Engineer: The target is an EVE domain-containing protein from Eubacteriales.

Target sequence: MTSWVIPCNEKYYNHRDAFANLEYIDWRQSTNVEIGDEVYIYVGQSVGAILYKCNVINVDMNTCSDNDMEYNINGQLSTVGRYMRLKLVQSFEDGKFPRKALLENGLKTVQGPTKATEQLIAYLEQ

Starting nanobody: QVQLQESGGGSVQAGGSLRLSCVASGSTSRINIMDWYRQAPGKQRELVAGISRYGYTYYGDFVKGRFTISRDNAKNTVYLQMDSLKPEDTAVYYCAADTGNPYDLGDTYWGHGTQVTVSS

In silico complex, binder last:
């Protein structure tokens, strides 16, 4: 089981409504995640924090569901691609895991998917 | 990797109009959104308008239908038509280009700004 930190760009995705309304979130897969992995979603731009913990429940899907397209903002995305399916485990308050604290506790980058270090996992699970 | 050049600023009387232009050059194929922001002295920079590569537009609340953003993709140029100008619109106007998408934070590139001054 691997834990990942994966960015969500709130300028282009309505994450609050998506995570409130959808049972599953189909997300672009750019790494070799496996079923049973954990994904922490870092919401960038103005939020600048980890807001969601998810489990990976499917991988290597060739399309995302049509329901996810409703939450894309300011752009057209193809439903064709490499997708993983995420199930929400927990939402966090905006101030709980801010960027500065994440960097102090082992997060190295928020530009793309990255494996969480042991230090970061310990911090996130306190 | 992206350079932005604004033009079209200047001085006008209240009620007048200006048209700002912003030309993007460099690695322009990755630009998904182009925005206009403004900043008055002592104030925070604020969104004026934005347009996606697909023509999707949005505006800051203070615009109230007075400004129109448009885009010519063949020229990598975005325009801001500013009508019914008020003294409160006096600011430096900045063009921005954003290379993000839902899954990637990307980068934001900024122009040097162009001064707009509206006299009563």
């Amino acid at each position: 089981m691997t834990s990942w930190v994966i960015p969500c760009n709130e300028k282009y995705y309505n994450h609050r409504d998506a995570f409130a309304n959808l049972e599953y979130i189909d997300w672009r897969q750019s790494t070799n995640v496996e079923i049973g992995d954990e994904v922490y979603i870092y919401v960038g731009q103005s939020v600048g924090a980890i807001l969601y913990k998810c489990n990976v429940i499917n991988v290597d899907m060739n399309t995302c569901s049509d329901n996810d397209m409703e939450y894309n903002i300011n752009g057209q995305l193809s439903t064709v691609g490499r997708y993983m399916r995420l199930k929400l485990v927990q939402s966090f308050e905006d101030g709980k895991f801010p960027r500065k604290a994440l960097l102090e506790n082992g997060l190295k980058t928020v530009q793309g998917p990255t494996k969480a270090t042991e230090q970061l996992i310990a911090y996130l699970e306190q | 990797q992206v350079q932005l050049q604004e033009s079209g600023g200047g001085s006008v009387q209240a009620g007048g109009s200006l048209r700002l232009s912003c030309v993007a050059s460099g690695s322009t194929s990755r630009i998904n959104i182009m925005d206009w922001y403004r900043q008055a002295p002592g104030k925070q920079r604020e969104l004026v308008a934005g347009i996606s590569r697909y023509g999707y537009t949005y505006y800051g609340d203070f615009v109230k239908g007075r400004f129109t953003i448009s885009r010519d993709n063949a020229k990598n140029t975005v325009y801001l038509q500013m009508d019914s100008l008020k003294p409160e619109d006096t600011a430096v106007y900045y063009c921005a280009a954003d290379t993000g998408n839902p899954y990637d934070l990307g980068d934001t590139y900024w122009g040097h700004g162009t001064q707009v001054t509206v006299s009563s």

Analyst: All structures and binding effects discussed here are computed predictions, not experimental measurements.

Engineer: Numbering sequentially along each chain, what does Pro102→Phe do in the nanobody's CDR3?

Analyst: It is predicted to weaken binding greatly. Pro102 nestles against target Tyr12, Tyr13 and Leu77, while its backbone hydrogen-bonds to that of target Asn9. With phenylalanine, the nanobody cannot be placed reliably on the target. The large ring probably does not fit this space.

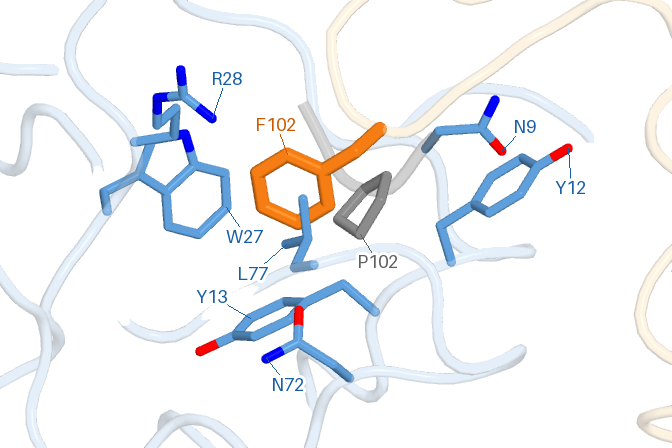
Pro102→Phe near target Asn9, Tyr12, Tyr13 and Leu77, with the old side chain gray, the new one orange and target residues blue. The close-ups each come from a single predicted structure, whose polar contacts are dashed; the description keeps to bonds found in a majority of the models.

Engineer: What about Asp35→Ala in CDR1?

Analyst: That mutant comes out behind in the prediction. Asp35 forms a salt bridge with target Lys11, whereas alanine, short and uncharged, makes no lasting contact. Binder Ile33 and Asp98 also stop leaning against that lysine, so the bridge may help hold it in place.

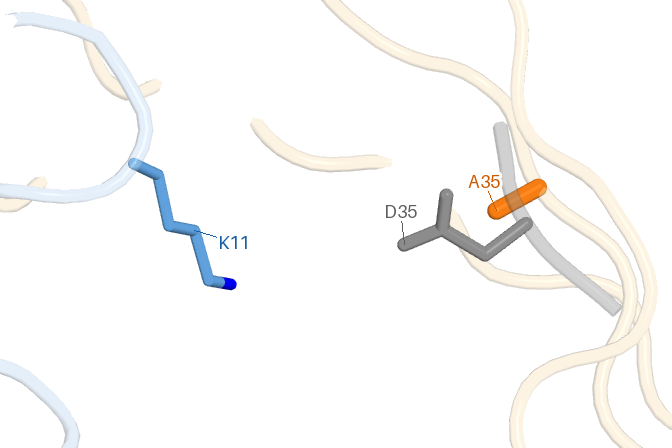
Asp35→Ala beside target Lys11.

Engineer: How does Asn101→Leu/Tyr103→Leu in CDR3 fare?

Analyst: It is far inferior by the score. In the parent sequence, the Asn101 backbone hydrogen-bonds to target Asn9, and Tyr103 lies against target Trp27, Arg28 and Leu77. The mutant has no dependable bound arrangement. Leucine may be a poor substitute for a flat ring beside tryptophan and arginine, but either replacement could be responsible.

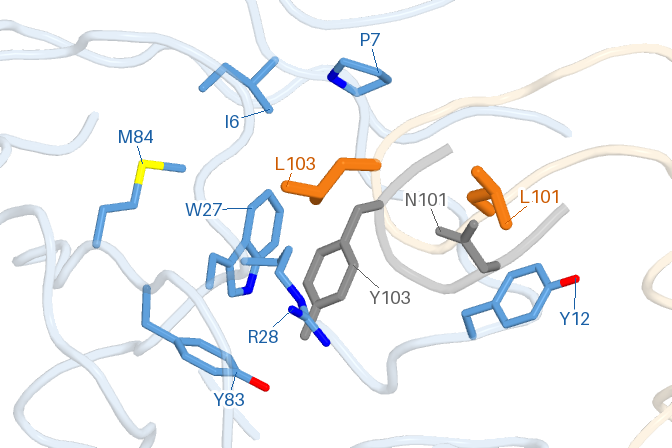
Asn101→Leu/Tyr103→Leu with target Tyr12, Trp27 and Arg28.

Engineer: And Tyr54→His in CDR2?

Analyst: This is a poorer predicted binder. Tyr54 rests on the target loop at Gly75 and Gln76 and hydrogen-bonds to the Gln76 backbone. Histidine only grazes target Asn74. Its shorter side chain seems unable to span the gap that the tyrosine crosses.

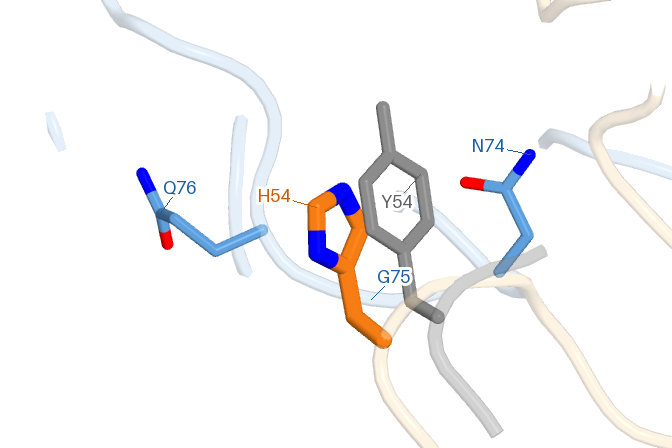
Tyr54→His alongside target Asn74, Gly75 and Gln76.

Engineer: What happens with Asp98→Leu/Gly100→Trp in CDR3?

Analyst: The pair is predicted to diminish binding sharply. Asp98 makes a salt bridge with target Lys11 and a hydrogen bond to target Tyr12, which also bonds to the binder's Gly100 backbone. No trustworthy complex emerges for the mutant. Leucine cannot supply the carboxylate's polar interactions, and tryptophan may crowd the loop, though their effects cannot be separated here.

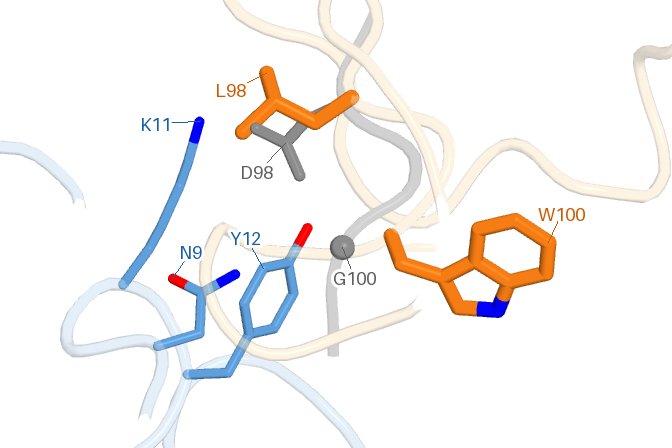
Asp98→Leu/Gly100→Trp laid onto the parent's pose, with target Asn9, Lys11 and Tyr12.

Engineer: What does Ile33→Tyr do in CDR1?

Analyst: It comes out ahead in the prediction, and this mutant becomes the parent sequence. Ile33 touches target Lys11, Tyr12 and Asn74, while tyrosine keeps only Tyr12. Binder Tyr56 takes over from Tyr54 against target Gly75. Meanwhile, binder Asn32 loses contact with target Tyr12, and binder Asp98 sits less snugly against target Lys11. An aromatic partner may suit Tyr12, but the contacts alone do not explain the gain.

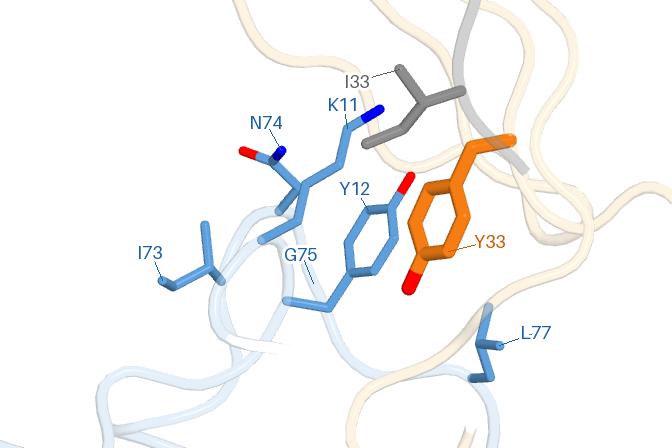
Ile33→Tyr among target Lys11, Tyr12, Asn74 and Leu77.

Engineer: And next door, Asn32→Lys?

Analyst: By the score, it is much inferior to the new parent sequence. Asn32 has no persistent target contact at this stage, yet lysine leaves the binding mode uncertain. A longer, positively charged side chain might disturb CDR1, though no lost contact at this position accounts for the result.

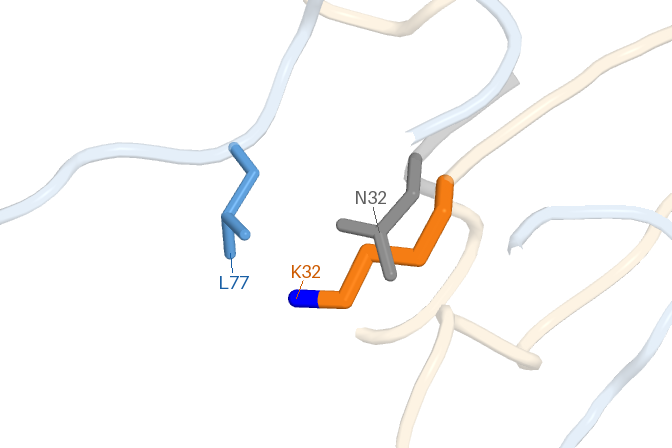
Asn32→Lys shown with target Leu77.

Engineer: How about Gly106→Arg in CDR3?

Analyst: It falls far behind in the prediction. Gly106 just brushes target Gln111, and with arginine the nanobody finds no convincing placement. There may be too little room for a long side chain, or the loop may need the backbone freedom that glycine allows.

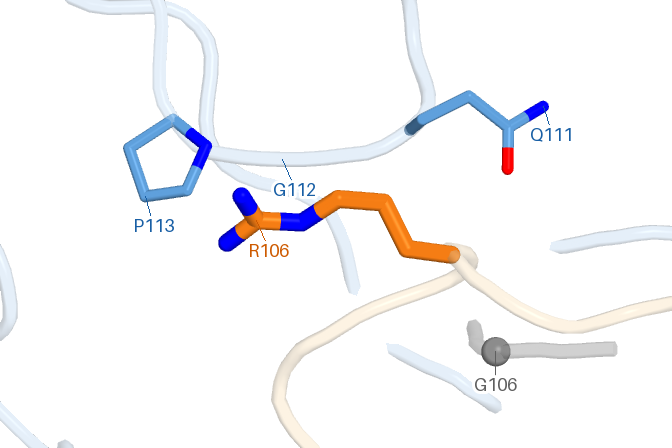
Gly106→Arg near target Gln111, Gly112 and Pro113.

Engineer: What comes of Tyr54→Arg/Leu105→Phe, spanning CDR2 and CDR3?

Analyst: Together they are predicted to strengthen binding, and both join Tyr33 in the parent sequence. Before the change, Tyr54 only skims target Gln76 and Leu77, whereas arginine settles against Leu77. Leu105 contacts target Pro7, Asn9, Gly44 and Val110. Phenylalanine retains these and adds target Cys8, Tyr42 and Gln45. The broader ring plausibly fills this site on the target's strands and adjoining loops more completely, although the gain cannot be assigned to either replacement alone.

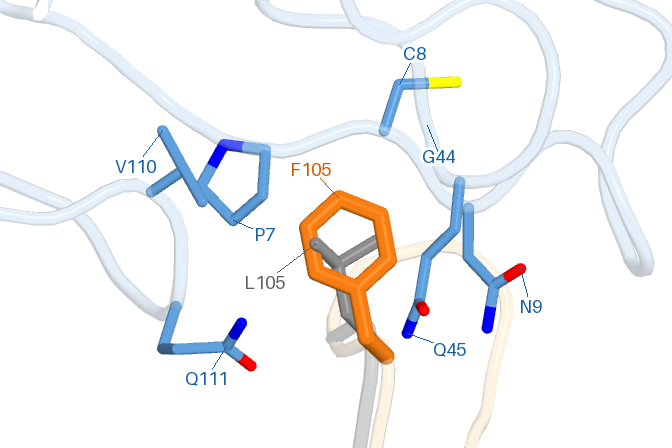
Leu105→Phe with target Pro7, Cys8, Asn9, Gly44, Gln45 and Val110.

Engineer: What about Pro102→Val in CDR3?

Analyst: It is roughly level in the prediction, so the parent sequence keeps proline. Valine preserves the backbone hydrogen bond with target Asn9 and the contacts with target Tyr12 and Tyr13. It also reaches target Trp27, without evident benefit. Taken with the earlier phenylalanine mutant, this suggests that compact, nonpolar shape matters more here than proline's ring itself.

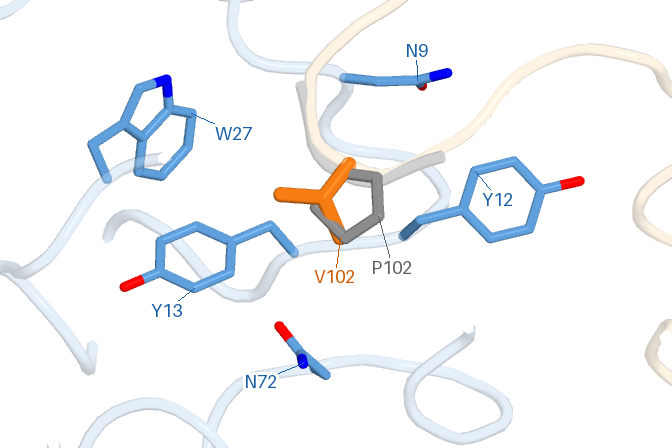
Pro102→Val beside target Asn9, Tyr12, Tyr13 and Trp27.

Engineer: How does Tyr33→Ile/Phe105→Leu compare, restoring those starting residues while keeping Arg54?

Analyst: It is a much poorer predicted binder. Position 33 gives up target Asn74 and Leu77 while regaining Lys11, and position 105 loses target Cys8, Tyr42 and Gln45. Binder Tyr56 and Tyr58 also let go of target Gly75 and Asn74, respectively. Some contacts return, including the salt bridge from binder Asp35 to target Lys11, but they do not compensate. The aromatic residues appear to matter, at least as a pair, and Arg54 cannot sustain the gains without them.

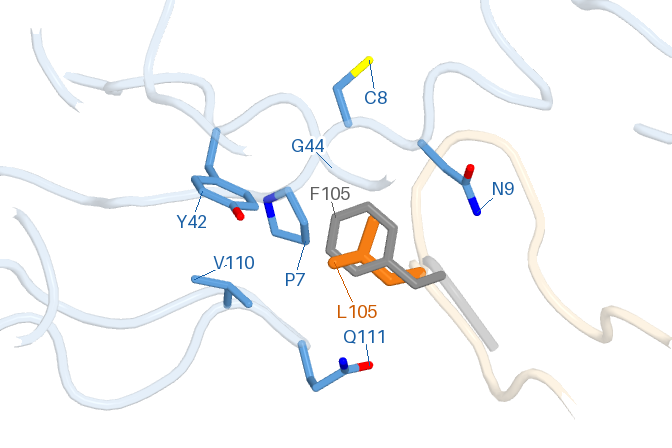
Phe105→Leu among target Pro7, Cys8, Asn9, Tyr42, Gly44 and Val110.

Engineer: And Tyr33→Phe by itself in CDR1?

Analyst: Binding is predicted to weaken substantially. In the current parent sequence, Tyr33 touches target Tyr12, Asn74 and Leu77. Phenylalanine holds only Tyr12, and binder Asn32 also parts from target Leu77. Since the replacement removes just the hydroxyl, that group's reach or polarity probably helps seat CDR1 against the target loop, although no specific hydrogen bond is evident.

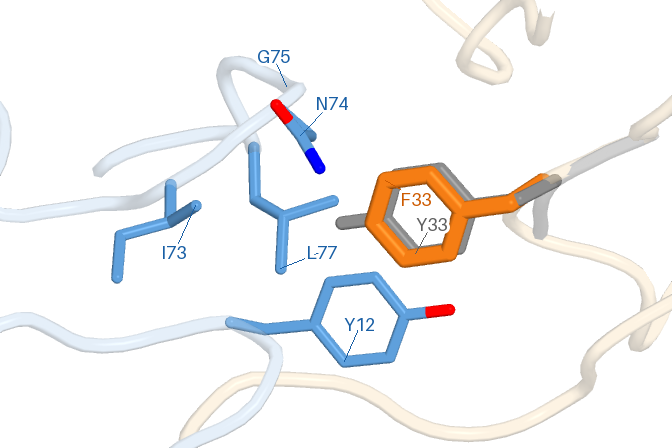
Tyr33→Phe next to target Tyr12, Asn74 and Leu77.

Engineer: What is the outcome for Arg54→His/Tyr103→Phe, in CDR2 and CDR3?

Analyst: The mutant comes out far behind in the prediction. Histidine maintains the contact with target Leu77 and adds a hydrogen bond to its backbone, while phenylalanine lies against target Trp27 and Arg28 as tyrosine does. These contacts do not explain the drop. Losing arginine's charge, tyrosine's hydroxyl or both could matter.

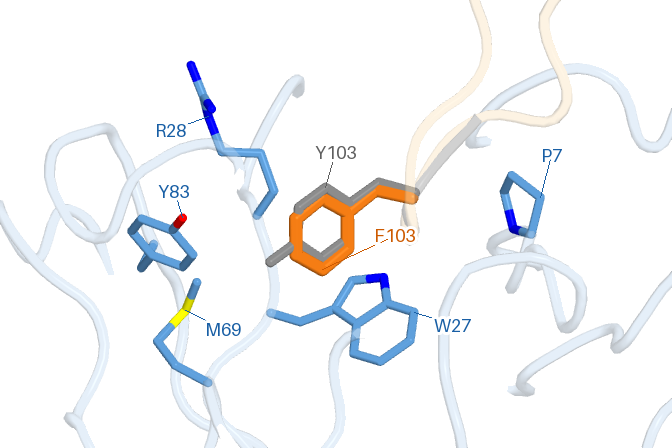
Tyr103→Phe with target Trp27, Arg28 and Tyr83.

Engineer: What does Asn101→Phe/Tyr103→Leu do in CDR3?

Analyst: It is predicted to diminish binding severely. The parent sequence has the Asn101 backbone bonded to target Asn9 and the Tyr103 ring against target Trp27 and Arg28, but the mutant's position on the target is unresolved. Both mutants containing Leu103 fare badly, which hints that the tyrosine is needed. Each also replaces Asn101, however, so a change in loop shape from that position is also possible.

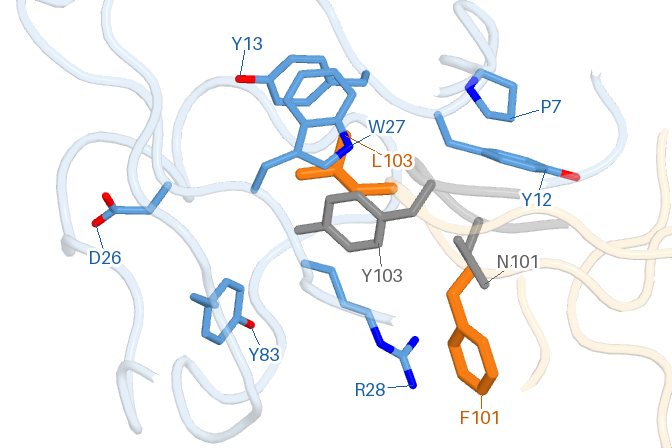
Asn101→Phe/Tyr103→Leu near target Tyr12, Tyr13, Trp27 and Arg28.

Engineer: How does Tyr56→Arg/Phe105→Ile fare, in CDR2 and CDR3?

Analyst: It is greatly inferior by the score. Tyr56 covers target Gly75, and Phe105 occupies the site around target Pro7, Tyr42 and Val110. Without those rings, no reliable complex is predicted. Branched isoleucine may fill that site poorly, and flexible arginine may cover the glycine less well, but neither effect is isolated.

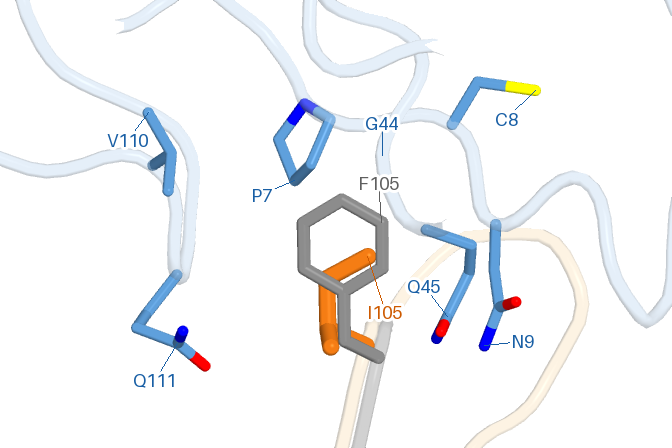
Phe105→Ile beside target Pro7, Cys8, Asn9, Gly44 and Val110.

Engineer: Which design is best overall?

Analyst: The one carrying Ile33→Tyr/Tyr54→Arg/Leu105→Phe. It is a far better predicted binder than the starting nanobody, and its interface is modelled with confidence.

Final sequence: QVQLQESGGGSVQAGGSLRLSCVASGSTSRINYMDWYRQAPGKQRELVAGISRRGYTYYGDFVKGRFTISRDNAKNTVYLQMDSLKPEDTAVYYCAADTGNPYDFGDTYWGHGTQVTVSS

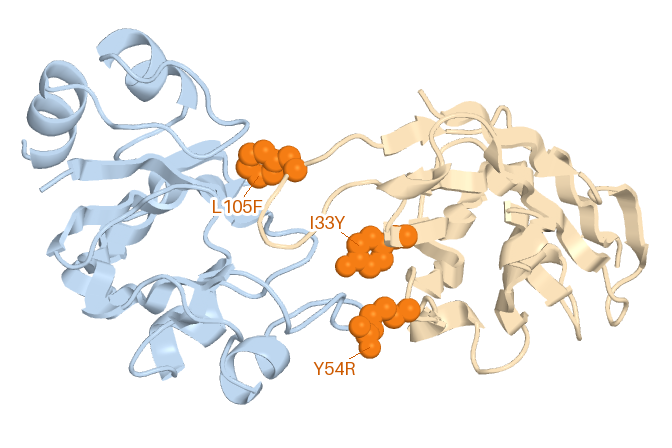
The whole final complex, with the target pale blue, the binder pale orange and the side chains from Ile33→Tyr/Tyr54→Arg/Leu105→Phe as orange spheres.

Engineer: So what does this target want from a binder?

Analyst: The predictions favor a CDR3 whose backbone hydrogen-bonds to target Asn9 through binder Asn101, Pro102 and Asp104. Around that anchor, they favor a compact nonpolar residue at 102, proline or valine, against target Tyr12 and Tyr13. The best design also has an acidic Asp98 facing target Lys11 and Tyr12, Tyr103 against target Trp27 and Arg28, and the broad Phe105 ring among target Pro7, Tyr42 and Val110, though the evidence for these comes from paired replacements.

In CDR1, the preference is for tyrosine at 33, hydroxyl included, linking target Tyr12 with the loop at Asn74 and Leu77. Binder Asn32, Arg54, Tyr56 and Tyr58 line that same target loop.

The predictions argue against a bulky ring at 102, lysine at 32, arginine at 106, histidine at 54 and, at least in the starting design, alanine at 35. They also discourage trading the CDR3 aromatics for aliphatic side chains, or putting large hydrophobic ones at 98, 100 and 101, in the combinations seen here.